User: The target is phosphoglucomutase (alpha-D-glucose-1,6-bisphosphate-dependent) from Bacillaceae, possibly a single domain of it: MYEGLLEIFEKYGYYRESLRSLTLKGKDGAEQIANILAAFRKEPPKEIAGVEVVAIEDYLISKRTIVATGEEQTIDLPRSNVLKYHLANGSWFCLRPSGTEPKAKFYFGVRGTSLQESEELVAALENAVMAIVHQIVNV

The starting design is a 67-residue minibinder: SRAAIERQIERTAQRFLREAARMSHRDILRDGSDEGWRRHRRRLDRLYRRMVRRLIELLEQLEALDQ

Structure prediction before any mutation:
Amino acid sequence: MYEGLLEIFEKYGYYRESLRSLTLKGKDGAEQIANILAAFRKEPPKEIAGVEVVAIEDYLISKRTIVATGEEQTIDLPRSNVLKYHLANGSWFCLRPSGTEPKAKFYFGVRGTSLQESEELVAALENAVMAIVHQIVNV
Amino acid sequence: SRAAIERQIERTAQRFLREAARMSHRDILRDGSDEGWRRHRRRLDRLYRRMVRRLIELLEQLEALDQ
């Protein structure tokens, strides 16, 4: 019984999600939040945490872009200021700014072959994204 | 049959992955609040528990065939 469940989860993965919030205090905080969104829109990284970016979804302009081909698809959902990145290993992250505070939320999803691997994957994804974010705001 | 049960196991696991992905996608777009995130986490947990119960039932059927 237990061994059968472990085999299933090893094959299909241990799904895990997380949330990180960033509040940028100071007179330039709102501009810095906007700069983060602009950087991910205008100069999207090709890899995050060593994993290739395969698709980018921009819900403000209702566009999904397939990175390998440049193919664009329409998103049939209400518009919002949200970016979603899809990675080659099935991981994803979403970036959503607050409308009224110099704050942004970063949502992450991963799928590892064990509970420990999923914890390691989500931590690695978080650290890589936040390193990019801190690089943007420190310039 | 064994093959039929194994196909149901595969479908159960794949359904969870699809439903979890759709749920996360929709919930994040709909509600960016802290309460929205907590509600999402509860829904995902319920979905996960439902999948585990179904997988246990199917594994029990599979063990019965091996006896």

Where does it sit?

Expert: Its two helices cover a target helix bearing Leu5, Ile8, Phe9 and Tyr12, and strands bearing Tyr15, Glu17, Trp92 and Tyr107. The loop joining them lies near target Arg96 and Lys105. All structures and outcomes here are computed predictions, untested by experiment.

User: The first step is Y48H, in helix 2, where the tyrosine packs on target Phe9. What happens?

Expert: Predicted binding is unchanged. Histidine only grazes Phe9, suggesting that the tyrosine's packing is dispensable.

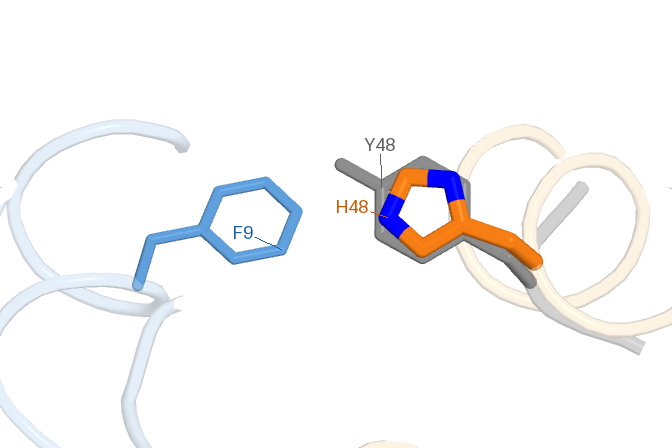
Y48H beside target Phe9, with the old side chain gray, the new one orange and target residues blue. Each close-up shows one of several predicted models, with close polar atoms joined by dashes; the description keeps to bonds found in a majority of the models.

User: What about A20L+I28K, in helix 1? Ala20 touches target Tyr15, while Ile28 packs on target Trp92, Cys94 and Tyr107.

Expert: It scores far below the parent, with no reliable placement. Leucine may crowd Tyr15, or lysine may bury a charge in a hydrophobic patch.

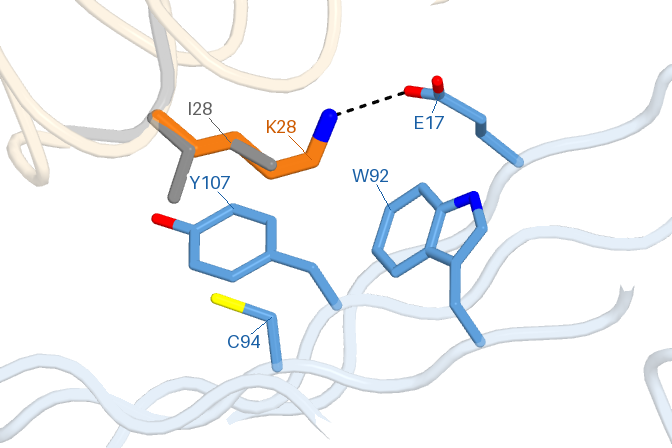
I28K with target Glu17, Trp92, Cys94 and Tyr107.

User: And L44G+E63S, in helix 2? Leu44 rests on target Tyr15 and Glu17, and Glu63 brushes target Met1.

Expert: Predicted binding is reduced. Neither replacement keeps a stable contact. Glycine probably costs both packing and helix stability, though the mutations are not separated.

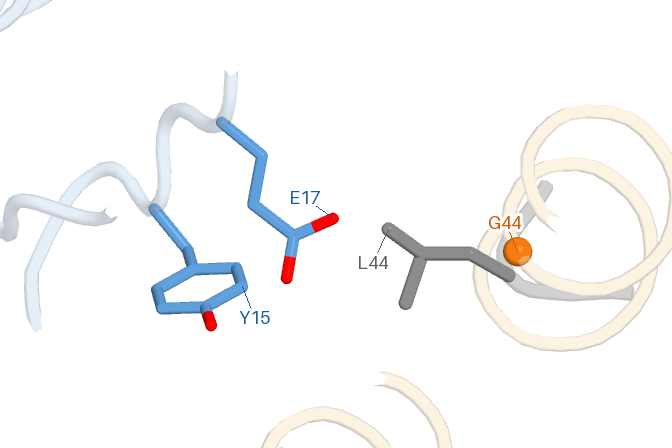
L44G with target Tyr15 and Glu17.

User: In L29K+H40S, Leu29 of helix 1 packs on target Tyr59 and Val82, and His40 of helix 2 hydrogen-bonds to target Glu17. How does it fare?

Expert: It scores below the parent. Lys29 trades that packing for a hydrogen bond to target Pro78's backbone, and Ser40 falls short of Glu17. Either loss could be responsible.

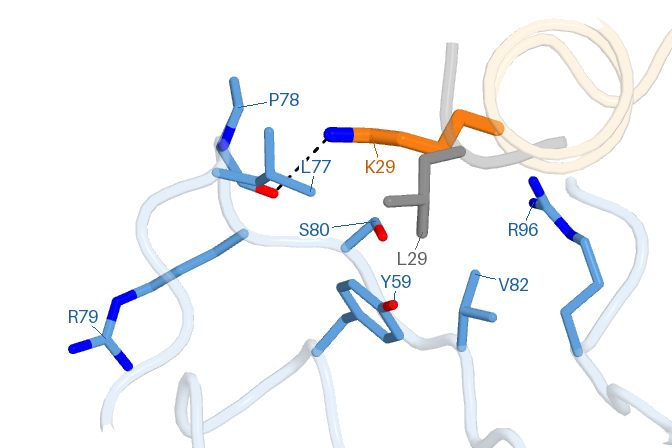
L29K with target Tyr59, Pro78, Val82 and their neighbors.

User: L55N changes a helix 2 leucine lying against target Leu5 and Ile8. What follows?

Expert: The design is predicted to bind more weakly, and its position becomes uncertain. A polar amide likely suits this hydrophobic surface poorly.

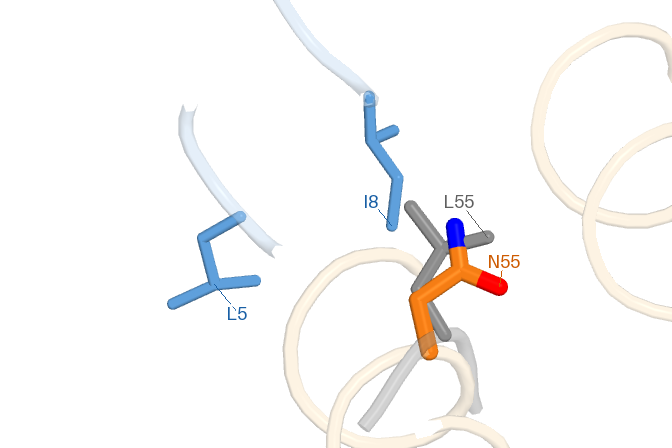
L55N with target Leu5 and Ile8.

User: Does reversing the charge with E63R matter, where the glutamate skims target Met1?

Expert: It scores level with the parent. Arginine also just skims Met1, so charge seems unimportant at this edge.

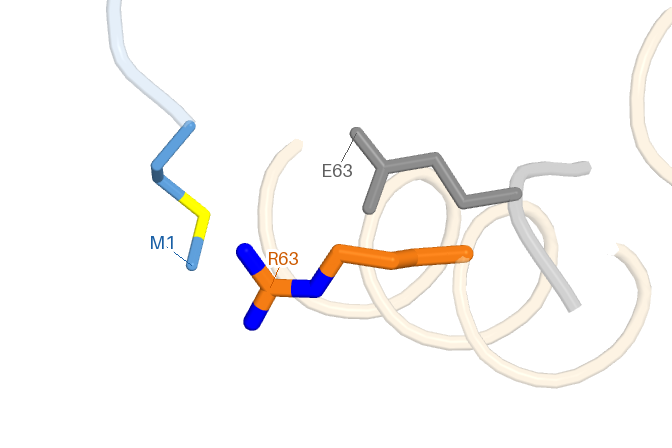
E63R beside target Met1.

User: Next is D27F, late in helix 1. The aspartate has no lasting target contact.

Expert: Predicted binding is improved, and this becomes the parent. Phe27 packs on target Tyr107, and the binder's loop gains backbone hydrogen bonds to target Arg96 and Tyr107. The ring probably covers aromatic surface that aspartate leaves unused.

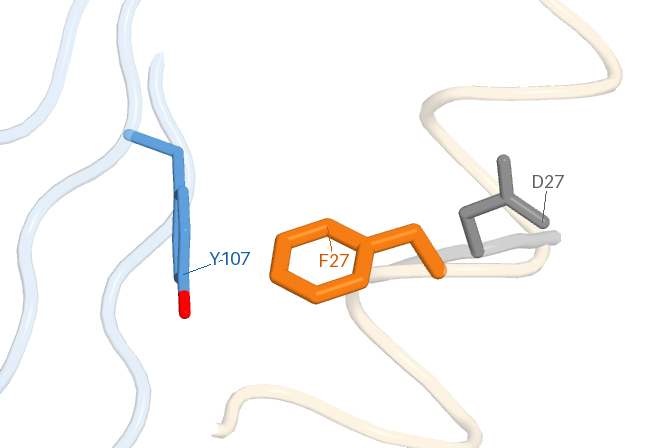
D27F beside target Tyr107.

User: What about Y48H+M51Q? Both old residues pack on target Phe9 from helix 2.

Expert: The pair scores above the parent and is carried forward. His48 packs on target Phe9 and Tyr14, while Gln51 hardly meets Phe9. Since Y48H alone is neutral in the starting design, glutamine may help histidine settle against Tyr14, but neither earns the credit alone.

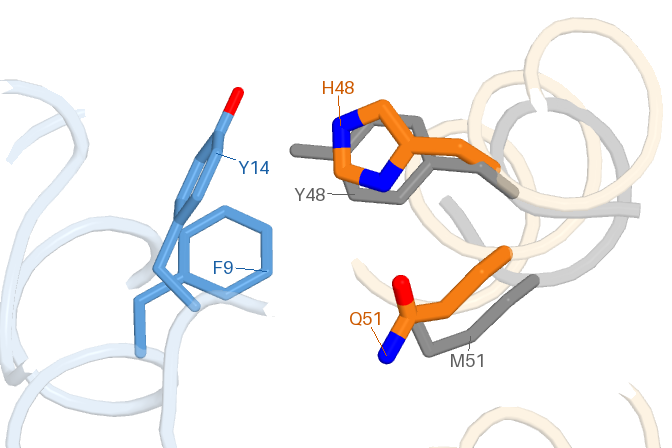
Y48H+M51Q with target Phe9 and Tyr14.

User: And I28V+L55V? Ile28 sits on target Trp92, Cys94 and Tyr107, and Leu55 on target Leu5 and Ile8.

Expert: Predicted binding is sharply reduced. Val28 exchanges Trp92 for target Val82, Val55 keeps its partners, and binder His48 loses target Tyr14. Hydrophobicity alone seems insufficient, with valine perhaps too short at one or both positions.

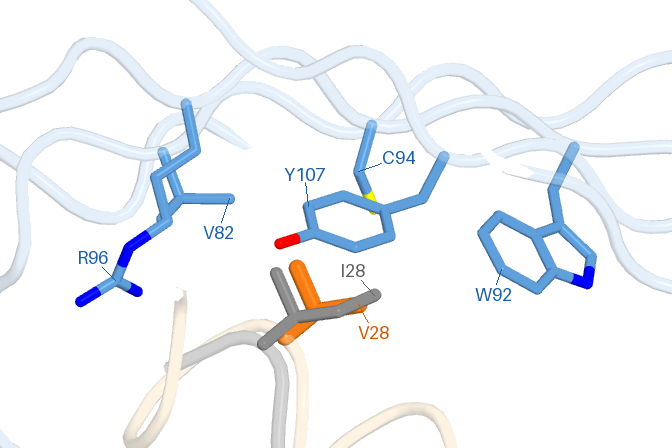
I28V with target Val82, Trp92, Cys94, Arg96 and Tyr107.

User: In R30K+L59V, the loop's Arg30 grazes target Arg96, and Leu59 of helix 2 packs on target Gly4, Leu5 and Ile8. What results?

Expert: It scores far below the parent. Lys30 behaves like arginine, but Val59 scarcely reaches the target helix, making lost packing the likelier cause.

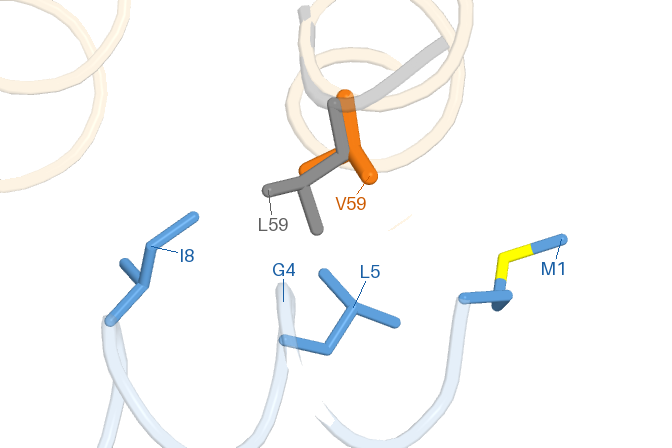
L59V with target Met1, Gly4, Leu5 and Ile8.

User: How about L17V+R30H? Leu17 in helix 1 touches target Tyr15 and Arg111, with Arg30 again just meeting target Arg96.

Expert: This design is predicted to bind much more weakly. Val17 keeps Arg111 but loses Tyr15, while His30 remains marginal. Valine's shorter reach and poorer fit in helices may be responsible, though it is not tested alone.

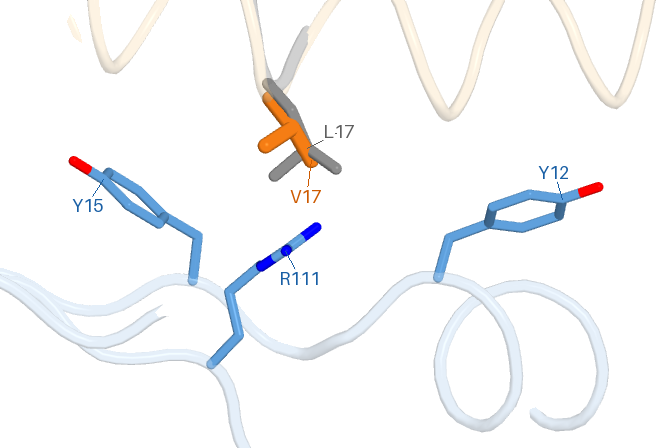
L17V with target Tyr12, Tyr15 and Arg111.

User: R49E reverses a helix 2 charge that has no regular target partner. Any effect?

Expert: Predicted binding is unchanged. Glutamate finds no partner either, as expected away from the interface.

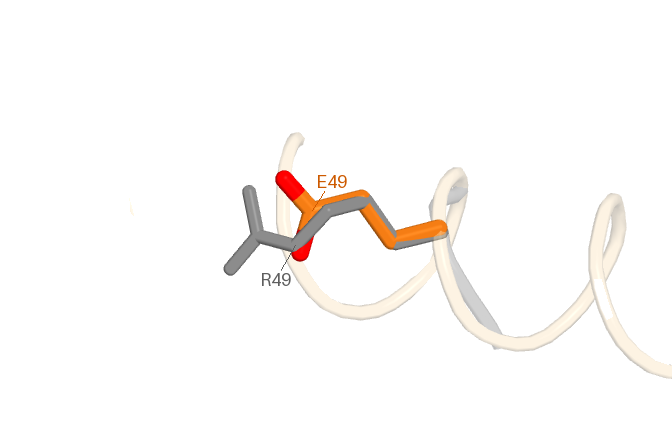
R49E, with no target residue close enough to draw.

User: And E63A, trimming the glutamate that brushes target Met1?

Expert: It scores about the same as the parent. Alanine gives up that faint contact, which apparently contributes little.

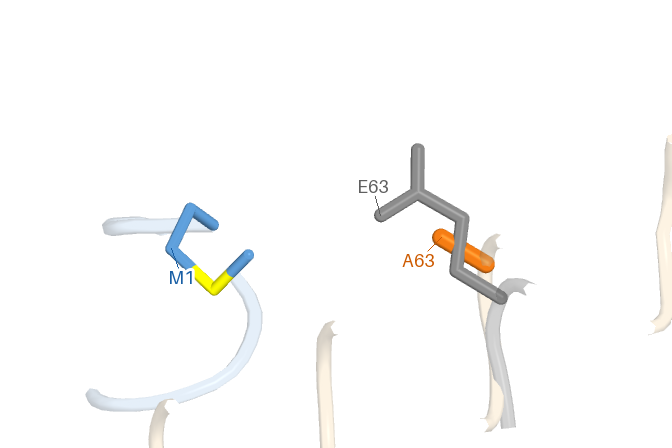
E63A beside target Met1.

User: I9P replaces a helix 1 isoleucine resting on target Ile8. What does that do?

Expert: Predicted binding is greatly reduced. Proline still touches Ile8, but binder His48 loses target Phe9 and Tyr14, and binder Leu59 loses Ile8. Lacking a backbone NH, proline probably distorts the helix and shifts its partner.

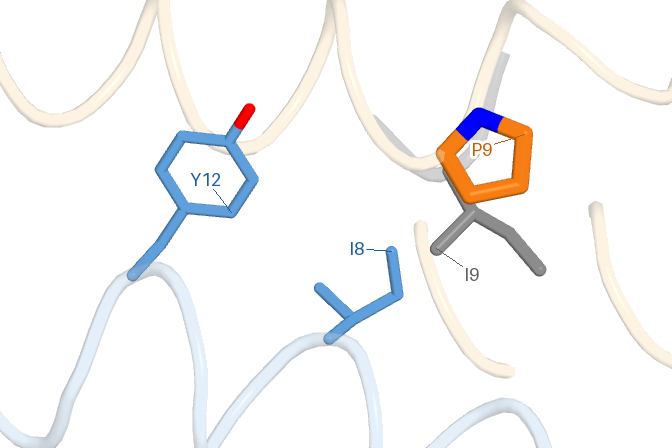
I9P with target Ile8 and Tyr12.

User: What about D31H+L55K? The loop's Asp31 hydrogen-bonds through its backbone to target Arg96, and Leu55 covers target Leu5 and Ile8.

Expert: It scores far below the parent and has no dependable pose. Lysine on that hydrophobic patch is a plausible cause, echoing L55N, although His31 may contribute.

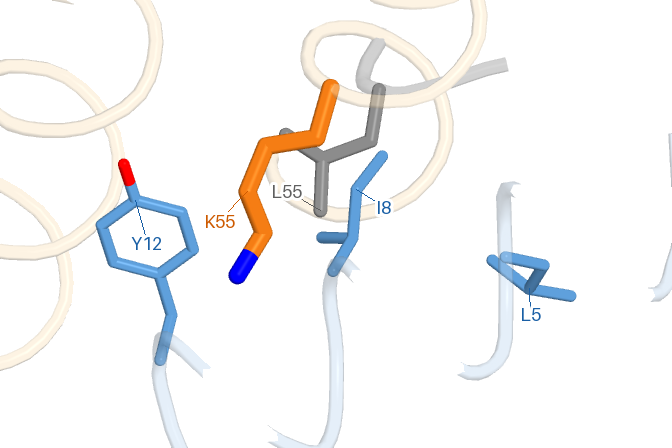
L55K with target Leu5, Ile8 and Tyr12.

User: Q51I alters the glutamine that lightly touches target Phe9. How does it compare?

Expert: The design is predicted to bind more weakly. Ile51 holds no target contact, and binder His48 loses target Tyr14. The branched side chain may disturb that neighboring ring.

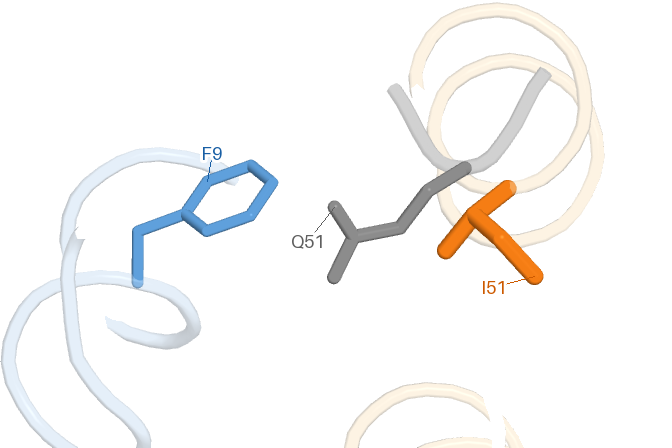
Q51I beside target Phe9.

User: In H25Q+R30G, His25 of helix 1 packs on target Tyr59 and Leu77, and Arg30 grazes target Arg96. What happens?

Expert: Predicted binding is improved, giving a new parent. Gln25 keeps Leu77 and hydrogen-bonds to target Tyr59 and Lys84, while Gly30's backbone bonds to Arg96. The amide may suit those polar partners, and glycine may ease the turn while removing a positive charge near Arg96. Their shares are unknown.

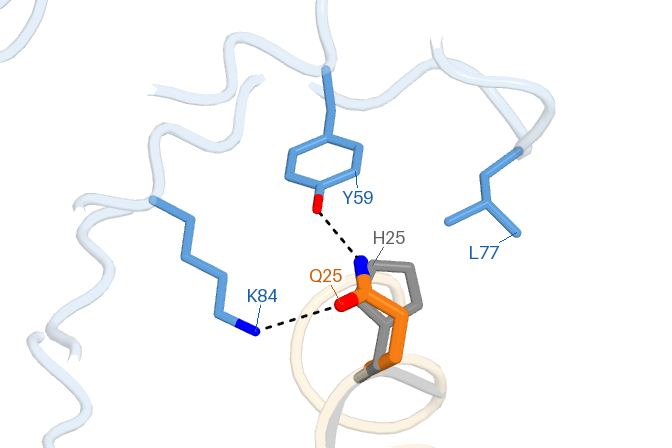
H25Q with target Tyr59, Leu77 and Lys84.

User: And A13I+Q51M? Ala13 in helix 1 lies against target Tyr12, and Gln51 just reaches target Phe9.

Expert: It scores far below the parent. Ile13 adds target Ile8 and Met51 packs on Phe9, but binder His48 loses Phe9 and binder Asp34 loses its salt bridge to target Lys103. Isoleucine may wedge the helices apart from the target, or methionine may displace His48.

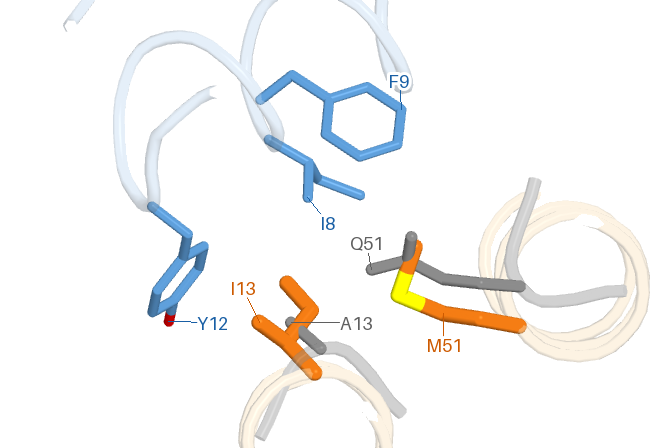
A13I+Q51M with target Ile8, Phe9 and Tyr12.

User: Which design is best overall?

Expert: The one carrying H25Q+D27F+R30G+Y48H+M51Q, which scores far above the start and has a confidently modelled interface: SRAAIERQIERTAQRFLREAARMSQRFILGDGSDEGWRRHRRRLDRLHRRQVRRLIELLEQLEALDQ

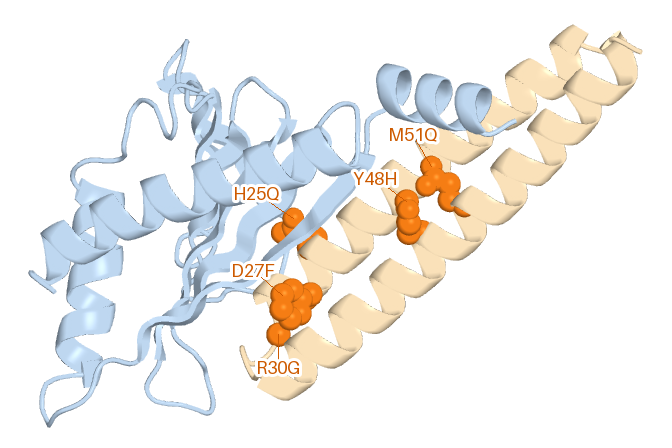
The final complex, with the target pale blue, the binder pale orange and side chains that differ from the start as orange spheres.

User: So what does this target want from a binder?

Expert: The predictions favor hydrophobic coverage of two regions. On the target helix, binder Leu55 and Leu59 cover Leu5 and Ile8, with small Ala13 against Tyr12. On the strands, binder Phe27 and Trp37 meet Tyr107, Ile28 meets Trp92 and Cys94, and Leu29 meets Tyr59 and Val82. Between these regions, binder Leu17, Ala20 and Leu44 appear worth keeping.

Polar groups are favored where they find partners: binder Gln25 with target Tyr59 and Lys84, Ser24 and His40 with target Glu17, and Asp34 with target Lys103 and Lys105. Binder His48, accompanied by Gln51, meets target Phe9 and Tyr14, and the loop containing Gly30 supplies backbone hydrogen bonds.

Binder positions 49 and 63 tolerate the changes tried. The predictions disfavor proline in helix 1, a polar residue at 55 and isoleucine at 51. Shortening or charging the hydrophobic contacts, or enlarging the interface alanines, also looks costly, though that evidence comes from paired mutations.